# Matching Charge, Ring and Ridge: A Minibinder on the Surface of FlhC

The surface in question is a run of target helices, lined with leucine, alanine and aromatic side chains and edged with charged ones, beside a patch of loop and strand where cysteines sit close to lysines. The target is the transcriptional activator FlhC from Nitrosomonas, a protein best known as a partner of FlhD in switching on flagellar genes. The binder is a 66-residue minibinder that lays two helices across this surface. Structures and outcomes alike are computed, the outcomes from scores of the modelled interface, and nothing here was measured by experiment.

Target sequence: MVATRELEKLNLAFDLLNAGLRISFVNEETLIDKRTLRLWWKEKHGRPLSKGRRLNSIQGFIKSYEIAANLSAFISLHKHLYGSDFSIKMLYRIWKEYQLTCGDLDINIAYLSLRDIRRGTVCLSYCNCCKIDFVYDAANRYTSRCPFCKNPVIKN

Starting binder sequence: NELEEELRELIKEYYEFQKFSKKKFKELKESGASKEKIEKFQKLISKENKEFSNEFRKFRKELEKQ

A model of the two together, with the target as the first chain:
């Protein structure tokens, strides 16, 4: 039981690193130290873990209504399955299916969007026209209105 | 396993439906569709989203049993 659970945690950390999730996020979510993760990566791949991309916020990534809509659909799916709770395992599962169905999404952007929702620095708003939640941040023109129908947020 | 494959298929259907909805809204707006026609489509979207929510809730409950 304990050995099986620890192996499952290690396999999940491996999948997250291979998906490109930053080592600091993998460390935070799996509690496996960064030295262990780097050593494991080097042994597995024969090279050191590469530098992750600098992504300070989701605002810098959202450069179109298409990206905003896709990210909103991803976040809405997570909300359907987990409500306001967070599961790194479910994030990985949902992200992997998104990759197969919709195309590329940086897993760090997916992770940061859910983290920022939990922290309250980015909101979910609701579009009465489309009957769907979307990522809202008034400072980004692609998230200051519904990315599906482009109607503005009416509340306040 | 079978539960995971069923969830994967439901996720695919959800994403495909969202892509369809976006494309259809764009087409309706560009064609100058009437307000009534747009509202009818919005009601369809609302119904389908509610059905997806119910199905996902069932899967969440089943996954929590594991």
């Amino acid at each position: 039981m304990v050995a099986t659970r620890e192996l499952e945690k290690l396999n999940l950390a491996f999948d997250l690193l291979n998906a490109g999730l930053r080592i600091s996020f993998v460390n935070e979510e799996t509690l496996i130290d960064k030295r262990t993760l780097r050593l494991w990566w080097k042994e597995k791949h024969g090279r050191p873990l590469s530098k992750g991309r600098r992504l300070n916020s989701i605002q810098g990534f959202i450069k179109s209504y298409e990206i905003a809509a896709n990210l909103s659909a991803f976040i809405s799916l997570h909300k359907h399955l987990y409500g306001s709770d967070f599961s790194i395992k479910m994030l990985y599962r949902i992200w992997k299916e998104y990759q197969l169905t919709c195309g590329d999404l940086d897993i760090n952007i997916a992770y940061l969007s859910l983290r920022d929702i939990r922290r309250g620095t980015v909101c979910l708003s609701y579009c009465n026209c489309c009957k769907i939640d979307f990522v809202y941040d008034a400072a980004n023109r692609y998230t200051s209105r519904c990315p599906f129908c482009k109607n503005p947020v009416i509340k306040n | 396993n079978e539960l995971e494959e069923e969830l994967r298929e439901l996720i695919k259907e959800y994403y495909e439906f969202q892509k369809f909805s976006k494309k259809k809204f764009k087409e309706l707006k560009e064609s100058g569709a009437s307000k009534e026609k747009i509202e009818k489509f919005q009601k369809l979207i609302s119904k389908e989203n509610k059905e997806f929510s119910n199905e996902f809730r069932k899967f969440r409950k089943e996954l929590e049993k594991q």

In the starting model, binder helix 1 runs along the target's helices. Its Y15 sits among A73, L77, Y98, T101 and C102 of the target, while R8 pairs with the target's E97. Helix 2 reaches the target's L77, H80 and L81 through F56, and its N49 hydrogen-bonds to the backbone of K131. Each trial below swaps two binder residues in the parent sequence, meaning the best design so far.

## Trial 1: I11L/F56L

Both swaps put leucine into the greasy part of the interface. On helix 1, I11 lies against the target's L77 and E97. On helix 2, F56 covers L77, H80 and L81.

The I11L/F56L variant's affinity for the target is predicted to be lower than that of the parent sequence, which stays unchanged. The model does not place either new leucine reliably, so its contacts cannot be described. A likely reason is that leucine lacks the broad aromatic face that F56 offers to the target, though the pair does not separate the two swaps.

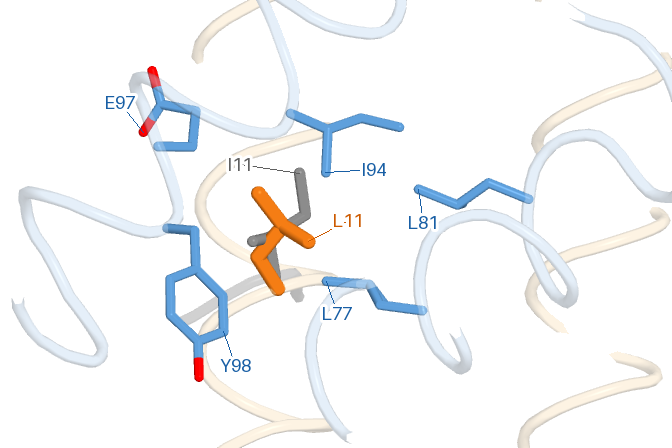
Close-up of I11L, with the old side chain in gray, the new one in orange and target residues L77, L81, I94, E97 and Y98 in blue. Throughout, dashed lines are the polar contacts of just the one model drawn; the description keeps to bonds found in a majority of the models.

## Trial 2: Y15R/Q18H

These swaps fall one turn apart on helix 1. Y15 is the residue nestled among A73, L77, Y98, T101 and C102 of the target, and Q18 rests on A73.

The Y15R/Q18H variant has been scored against the parent sequence, and its predicted binding was judged worse. The parent is kept. Neither new side chain has a dependable position in the model. Arginine probably suits this site poorly because it brings a full charge to a largely nonpolar setting, but H18 may share the blame.

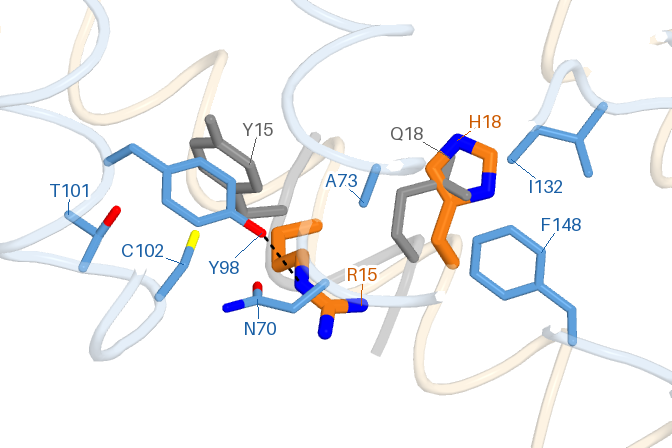
Close-up of Y15R and Q18H, with target residues N70, A73, Y98, T101, C102, I132 and F148.

## Trial 3: E4D/F56L

E4, near the start of helix 1, forms a salt bridge with the target's R93. F56, on helix 2, again covers L77, H80 and L81. The first swap shortens an acid, and the second replaces a ring with a branched chain.

The E4D/F56L variant probably binds less strongly than the parent sequence, according to the prediction, and is not carried forward. The new contacts are too uncertain to read. Aspartate keeps the negative charge that R93 calls for, so the lost ring at position 56 is the likelier weakness, though not a proven one.

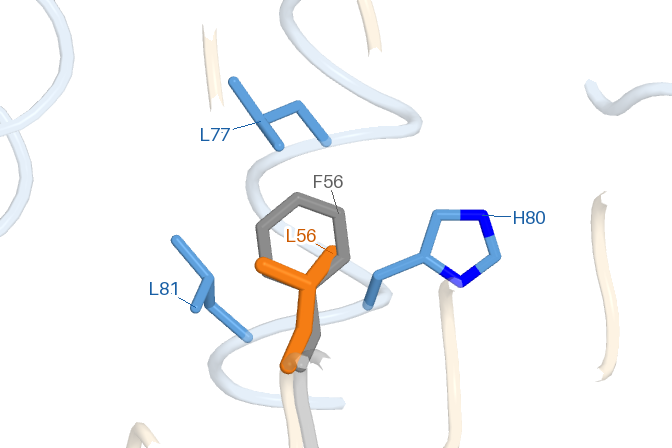
Close-up of F56L, with target residues L77, H80 and L81.

## Trial 4: E4D/Q18A

The acid at position 4, paired with the target's R93, is shortened again. This time its partner is Q18, whose side chain lies against A73 of the target.

Should E4D/Q18A be adopted, the target is expected to be held more weakly, so the parent sequence stands. The model gives no trustworthy view of D4 or A18. Alanine is much smaller than glutamine and may leave A73 less well covered; the shortened acid could also contribute.

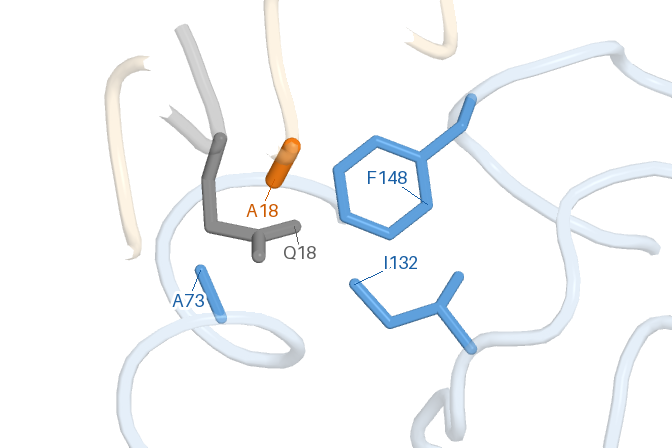
Close-up of Q18A, with target residues A73, I132 and F148.

## Trial 5: Y14F/F56L

Y14 on helix 1 and F56 on helix 2 meet over the same part of the target: Y14 touches L77 and H80, and F56 touches L77, H80 and L81. Y14F removes only a hydroxyl group, whereas F56L removes a ring.

If Y14F/F56L goes ahead, the parent sequence is predicted to remain the better binder of the target. It is retained. The new side chains are not placed with confidence. Since Y14F preserves the aromatic ring, the larger change at position 56 is the more plausible cause.

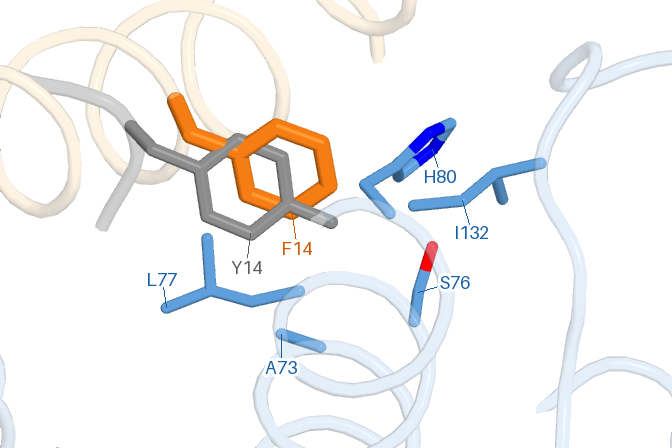
Close-up of Y14F, with target residues A73, S76, L77, H80 and I132.

## Trial 6: E4D/K22F

E4 pairs with the target's R93, as before. K22, farther along helix 1, forms a salt bridge with the target's E66. One swap keeps its charge; the other gives up a charge pair for an aromatic ring.

The E4D/K22F variant's affinity for the target is predicted to be far higher than that of the parent sequence. Both swaps are carried forward. D4 keeps the salt bridge to R93 and adds a hydrogen bond from its own backbone, while F22 settles against Y65, E66, A69 and F148. Elsewhere, Y14 gains a hydrogen bond to the backbone of A73, E16 meets T101 and F25 reaches F148, but K19 loses its hydrogen bond to the backbone of T101 and S46 its contact with K131. The ring at position 22 probably suits its aromatic and nonpolar neighbors, though the gain belongs to the pair.

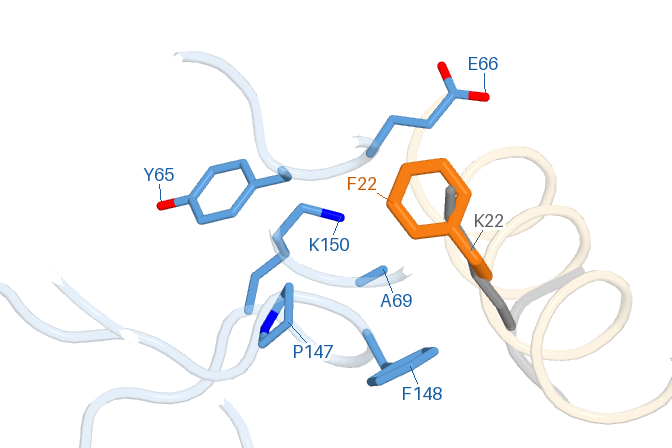
Close-up of K22F, with target residues Y65, E66, A69, P147, F148 and K150.

## Trial 7: Y14F/L63E

In the new parent, Y14 hydrogen-bonds to the backbone of A73 and touches A73 and L77. L63, toward the end of helix 2, rests on the target's M90. The swaps remove a hydroxyl from the first and place a negative charge at the second.

The Y14F/L63E variant has been scored against the parent sequence, and its predicted binding was judged far worse. Nothing is carried forward. F14 touches A73 and H80, while E63 makes no lasting contact. Y15 also loses its hydrogen bond to the backbone of I94 and its contacts with E97 and T101. A charged glutamate is a poor substitute for leucine beside M90, which may explain part of the loss.

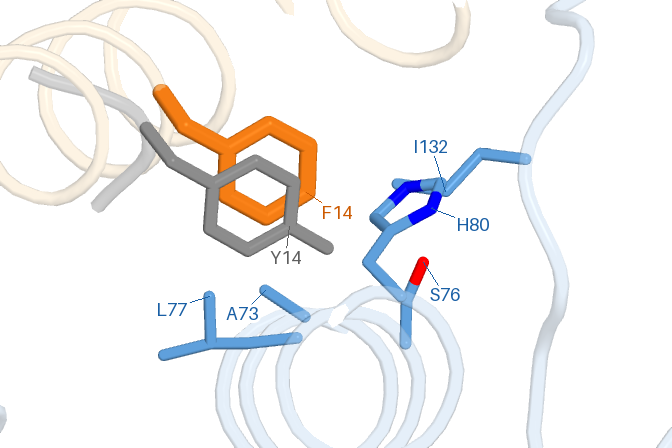
Close-up of Y14F, with target residues A73, S76, L77, H80 and I132.

## Trial 8: F22Y/F25I

F22 lies among Y65, E66, A69 and F148 of the target. F25, one turn on, touches C130, F148 and C149. Here the first ring gains a hydroxyl and the second is replaced by a smaller, branched side chain.

The F22Y/F25I variant is predicted to bind about as strongly as the parent sequence, which remains in place. Y22 keeps every contact of F22 and adds a hydrogen bond to the backbone of E66. I25 has only a light hold on F148 and C149, and K50 loses its contact with K131. The added polar contact may offset the smaller side chain at position 25.

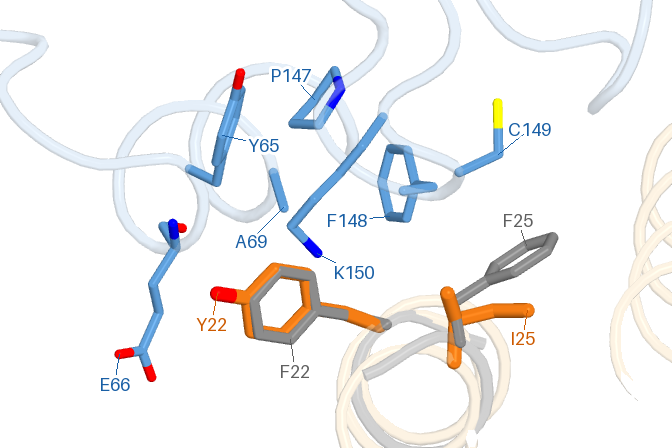
Close-up of F22Y and F25I, with target residues Y65, E66, A69, P147, F148, C149 and K150.

## Trial 9: D4F/S46H

D4 holds the target's R93 through a salt bridge and a hydrogen bond from its own backbone. S46, on helix 2, touches C130. Both small polar residues give way to larger rings.

Should D4F/S46H be adopted, the target is expected to be held far more weakly, and the parent sequence is kept. Neither ring can be located reliably. Phenylalanine has no charge with which to pair R93, a likely part of the cost, though H46 is not cleared.

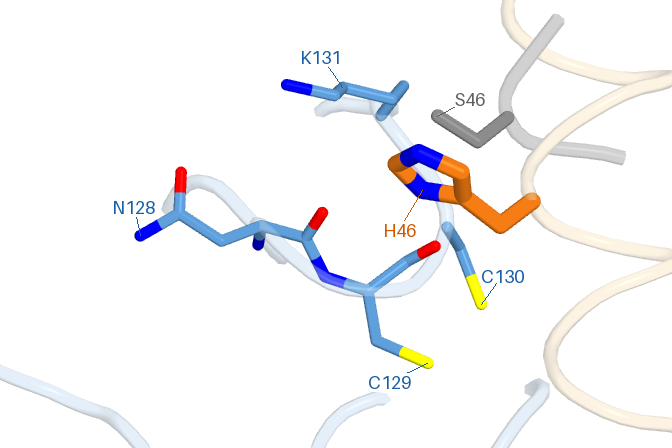
Close-up of S46H, with target residues N128, C129, C130 and K131.

## Trial 10: Q42K/N49D

Both swaps are on helix 2, facing the cysteine and lysine patch. Q42 touches C129; N49 hydrogen-bonds to the backbone of C130 and touches K131. One swap adds a positive charge, the other a negative one.

If Q42K/N49D goes ahead, the parent sequence is predicted to be by far the better binder of the target. It stays. The model leaves both new side chains unresolved. K42 may be unwelcome because the target already presents lysines here; the contacts do not explain why D49 fails to compensate.

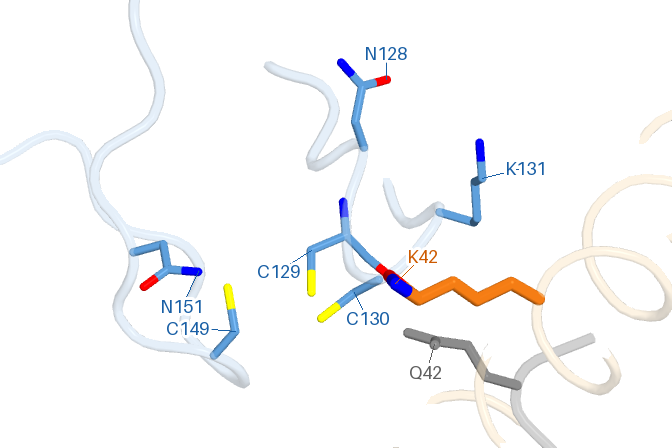
Close-up of Q42K, with target residues N128, C129, C130, K131, C149 and N151.

## Trial 11: L7G/E16P

L7 makes light contact with the target's L81 and R93, and E16 touches T101. Both belong to helix 1, so these swaps concern the binder's backbone as well as its surface.

The L7G/E16P variant's affinity for the target is predicted to be far lower than that of the parent sequence, which is retained. No reliable contacts emerge for either residue. Proline disrupts the hydrogen bonding of a helix and glycine loosens it, so helix 1 probably no longer presents its side chains well.

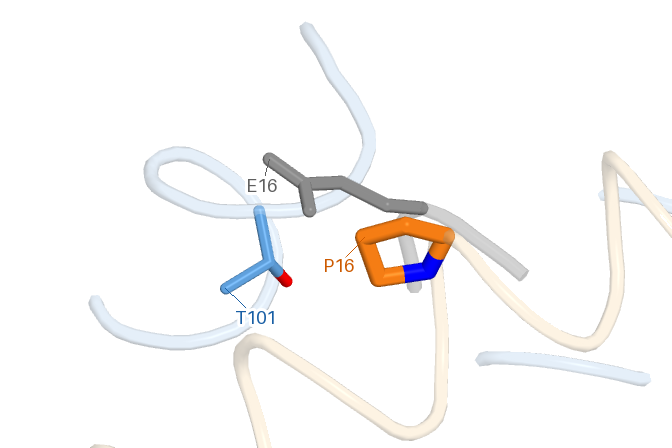
Close-up of E16P, with target residue T101.

## Trial 12: K29E/Q42H

K29, near the end of helix 1, lies loosely by the target's C149 and K150. Q42, on helix 2, touches C129. The first swap reverses a charge, and the second introduces an aromatic ring.

The K29E/Q42H variant has been scored against the parent sequence, and its predicted binding was judged better. Both swaps join the parent. E29 forms a salt bridge with K150, and H42 touches C149 as well as C129. Replacing like charges with opposite ones at K150 is a probable benefit, but H42 may contribute too.

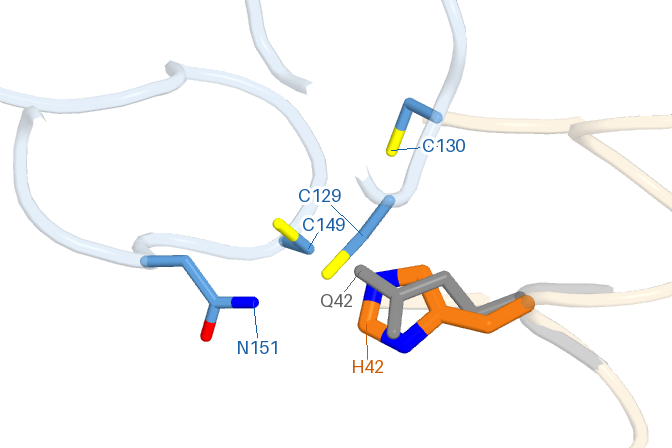
Close-up of Q42H, with target residues C129, C130, C149 and N151.

## Trial 13: Y15R/Q66E

Y15 now touches L77, E97, Y98, T101 and C102 and hydrogen-bonds to the backbone of I94. Q66, the binder's last residue, has no lasting contact with the target.

The Y15R/Q66E variant is predicted to bind less strongly than the parent sequence, which is kept. R15 hydrogen-bonds to N70 and Y98 and touches Y98 and C102, while E66 gains a salt bridge with R93. E16 loses T101. The new polar links probably do not repay the broad contact lost with the tyrosine ring.

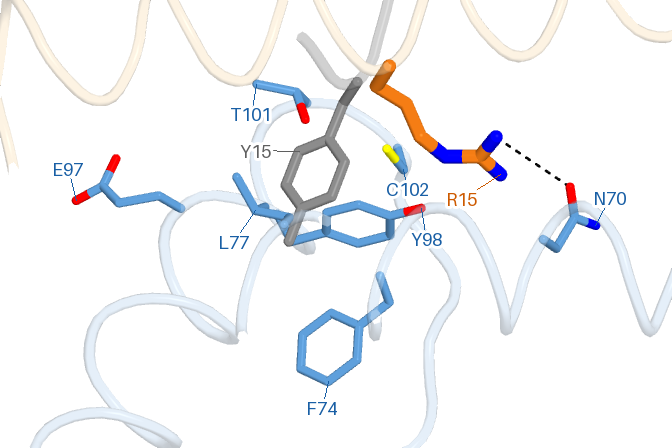
Close-up of Y15R, with target residues N70, F74, L77, E97, Y98, T101 and C102.

## Trial 14: F22L/N49I

F22 sits among the target's Y65, E66, A69 and F148. N49 hydrogen-bonds to the backbone of C130 and touches K131. Both replacements are aliphatic.

Should F22L/N49I be adopted, the target is expected to be held far more weakly. The parent sequence is unchanged. The new side chains have no settled position in the model. Isoleucine cannot make the side-chain hydrogen bond that N49 provides, a likely cost, while losing the ring at 22 may add to it.

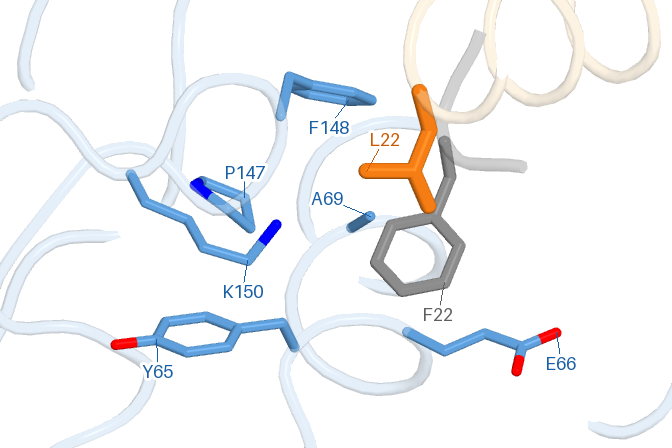
Close-up of F22L, with target residues Y65, E66, A69, P147, F148 and K150.

## Trial 15: Y15R/S21A

Y15 has the same broad set of contacts as in trial 13, including the hydrogen bond to the backbone of I94. S21, also on helix 1, only grazes F148.

If Y15R/S21A goes ahead, the parent sequence is predicted to be by far the better binder of the target, and it is retained. R15 again bonds to N70 and Y98 and touches Y98 and C102; A21 still grazes F148. L7 gains L81 and K12 gains T101, but E16 loses T101. With position 21 little altered in contact, the lost tyrosine is the likelier cause.

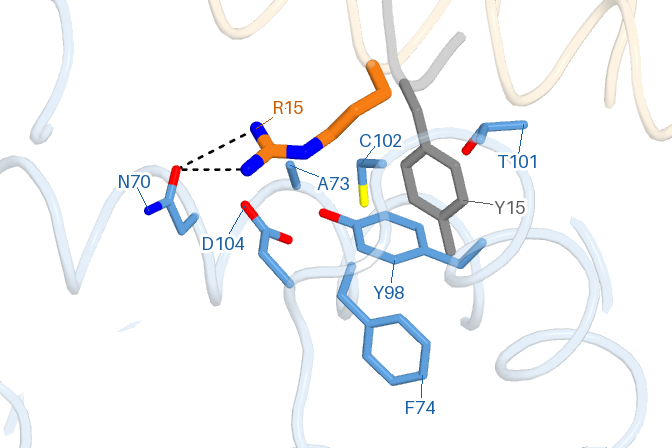
Close-up of Y15R, with target residues N70, A73, F74, Y98, T101, C102 and D104.

## Trial 16: Y14F/E62K

Y14 hydrogen-bonds to the backbone of A73 and touches A73 and L77. E62, on helix 2, has no lasting contact with the target, and its swap reverses a charge.

The Y14F/E62K variant's affinity for the target is predicted to be close to that of the parent sequence, which stays as it is. F14 touches A73, S76, L77 and H80, K62 remains without a lasting contact, and L7 gains L81. Wider nonpolar contact probably makes up for the lost hydrogen bond.

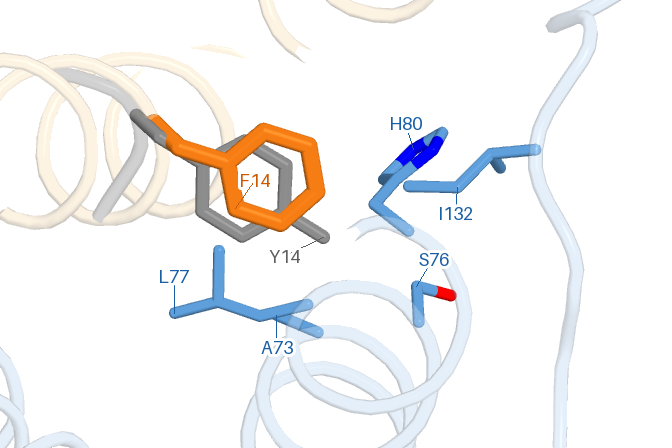
Close-up of Y14F, with target residues A73, S76, L77, H80 and I132.

## The final design

The best design is the parent that emerged from trial 12. It carries E4D, K22F, K29E and Q42H, and is predicted to bind far better than the starting sequence.

Final binder sequence: NELDEELRELIKEYYEFQKFSFKKFKELEESGASKEKIEKFHKLISKENKEFSNEFRKFRKELEKQ

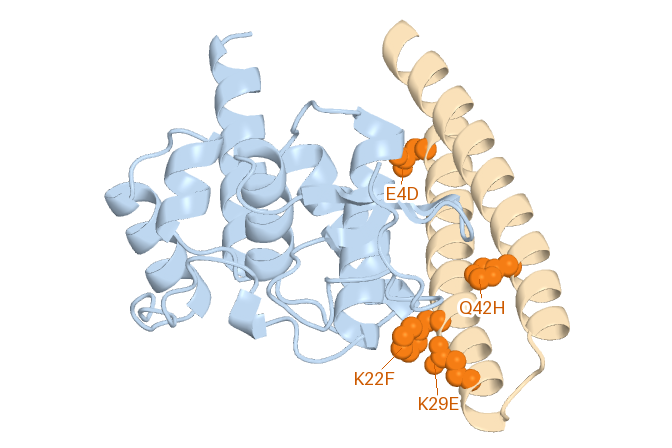
The whole final complex, with the target in pale blue, the binder in pale orange and the side chains that differ from the start as orange spheres.

## What this target wants from a binder

The predictions favor aromatic side chains along the target's helical face. Position 15 is the clearest case: arginine appears in three losing pairs, even where it makes new hydrogen bonds. Position 56 also seems to want its phenylalanine, since leucine loses with three different partners. At position 14 the ring appears to matter more than the hydroxyl, because phenylalanine is tolerated in one pair. At position 22, phenylalanine or tyrosine looks suitable; leucine is doubtful, having been tried only alongside N49I.

Charge should answer charge. An acid at position 4 suits R93, and glutamate at 29 suits K150, although each arrived in its present form with another swap. On helix 2, the predictions favor keeping N49 for its hydrogen bond to the backbone of C130, and histidine over lysine at 42, again with the doubt that paired swaps leave. K50 still lies close to the target's K131, a pairing of like charges that no trial addressed.

What to avoid is a charge set into the nonpolar face, a smaller side chain where a ring provides cover, and residues that disturb helix 1. Glutamate at 63 and proline at 16 are both suspect, though neither was tested alone.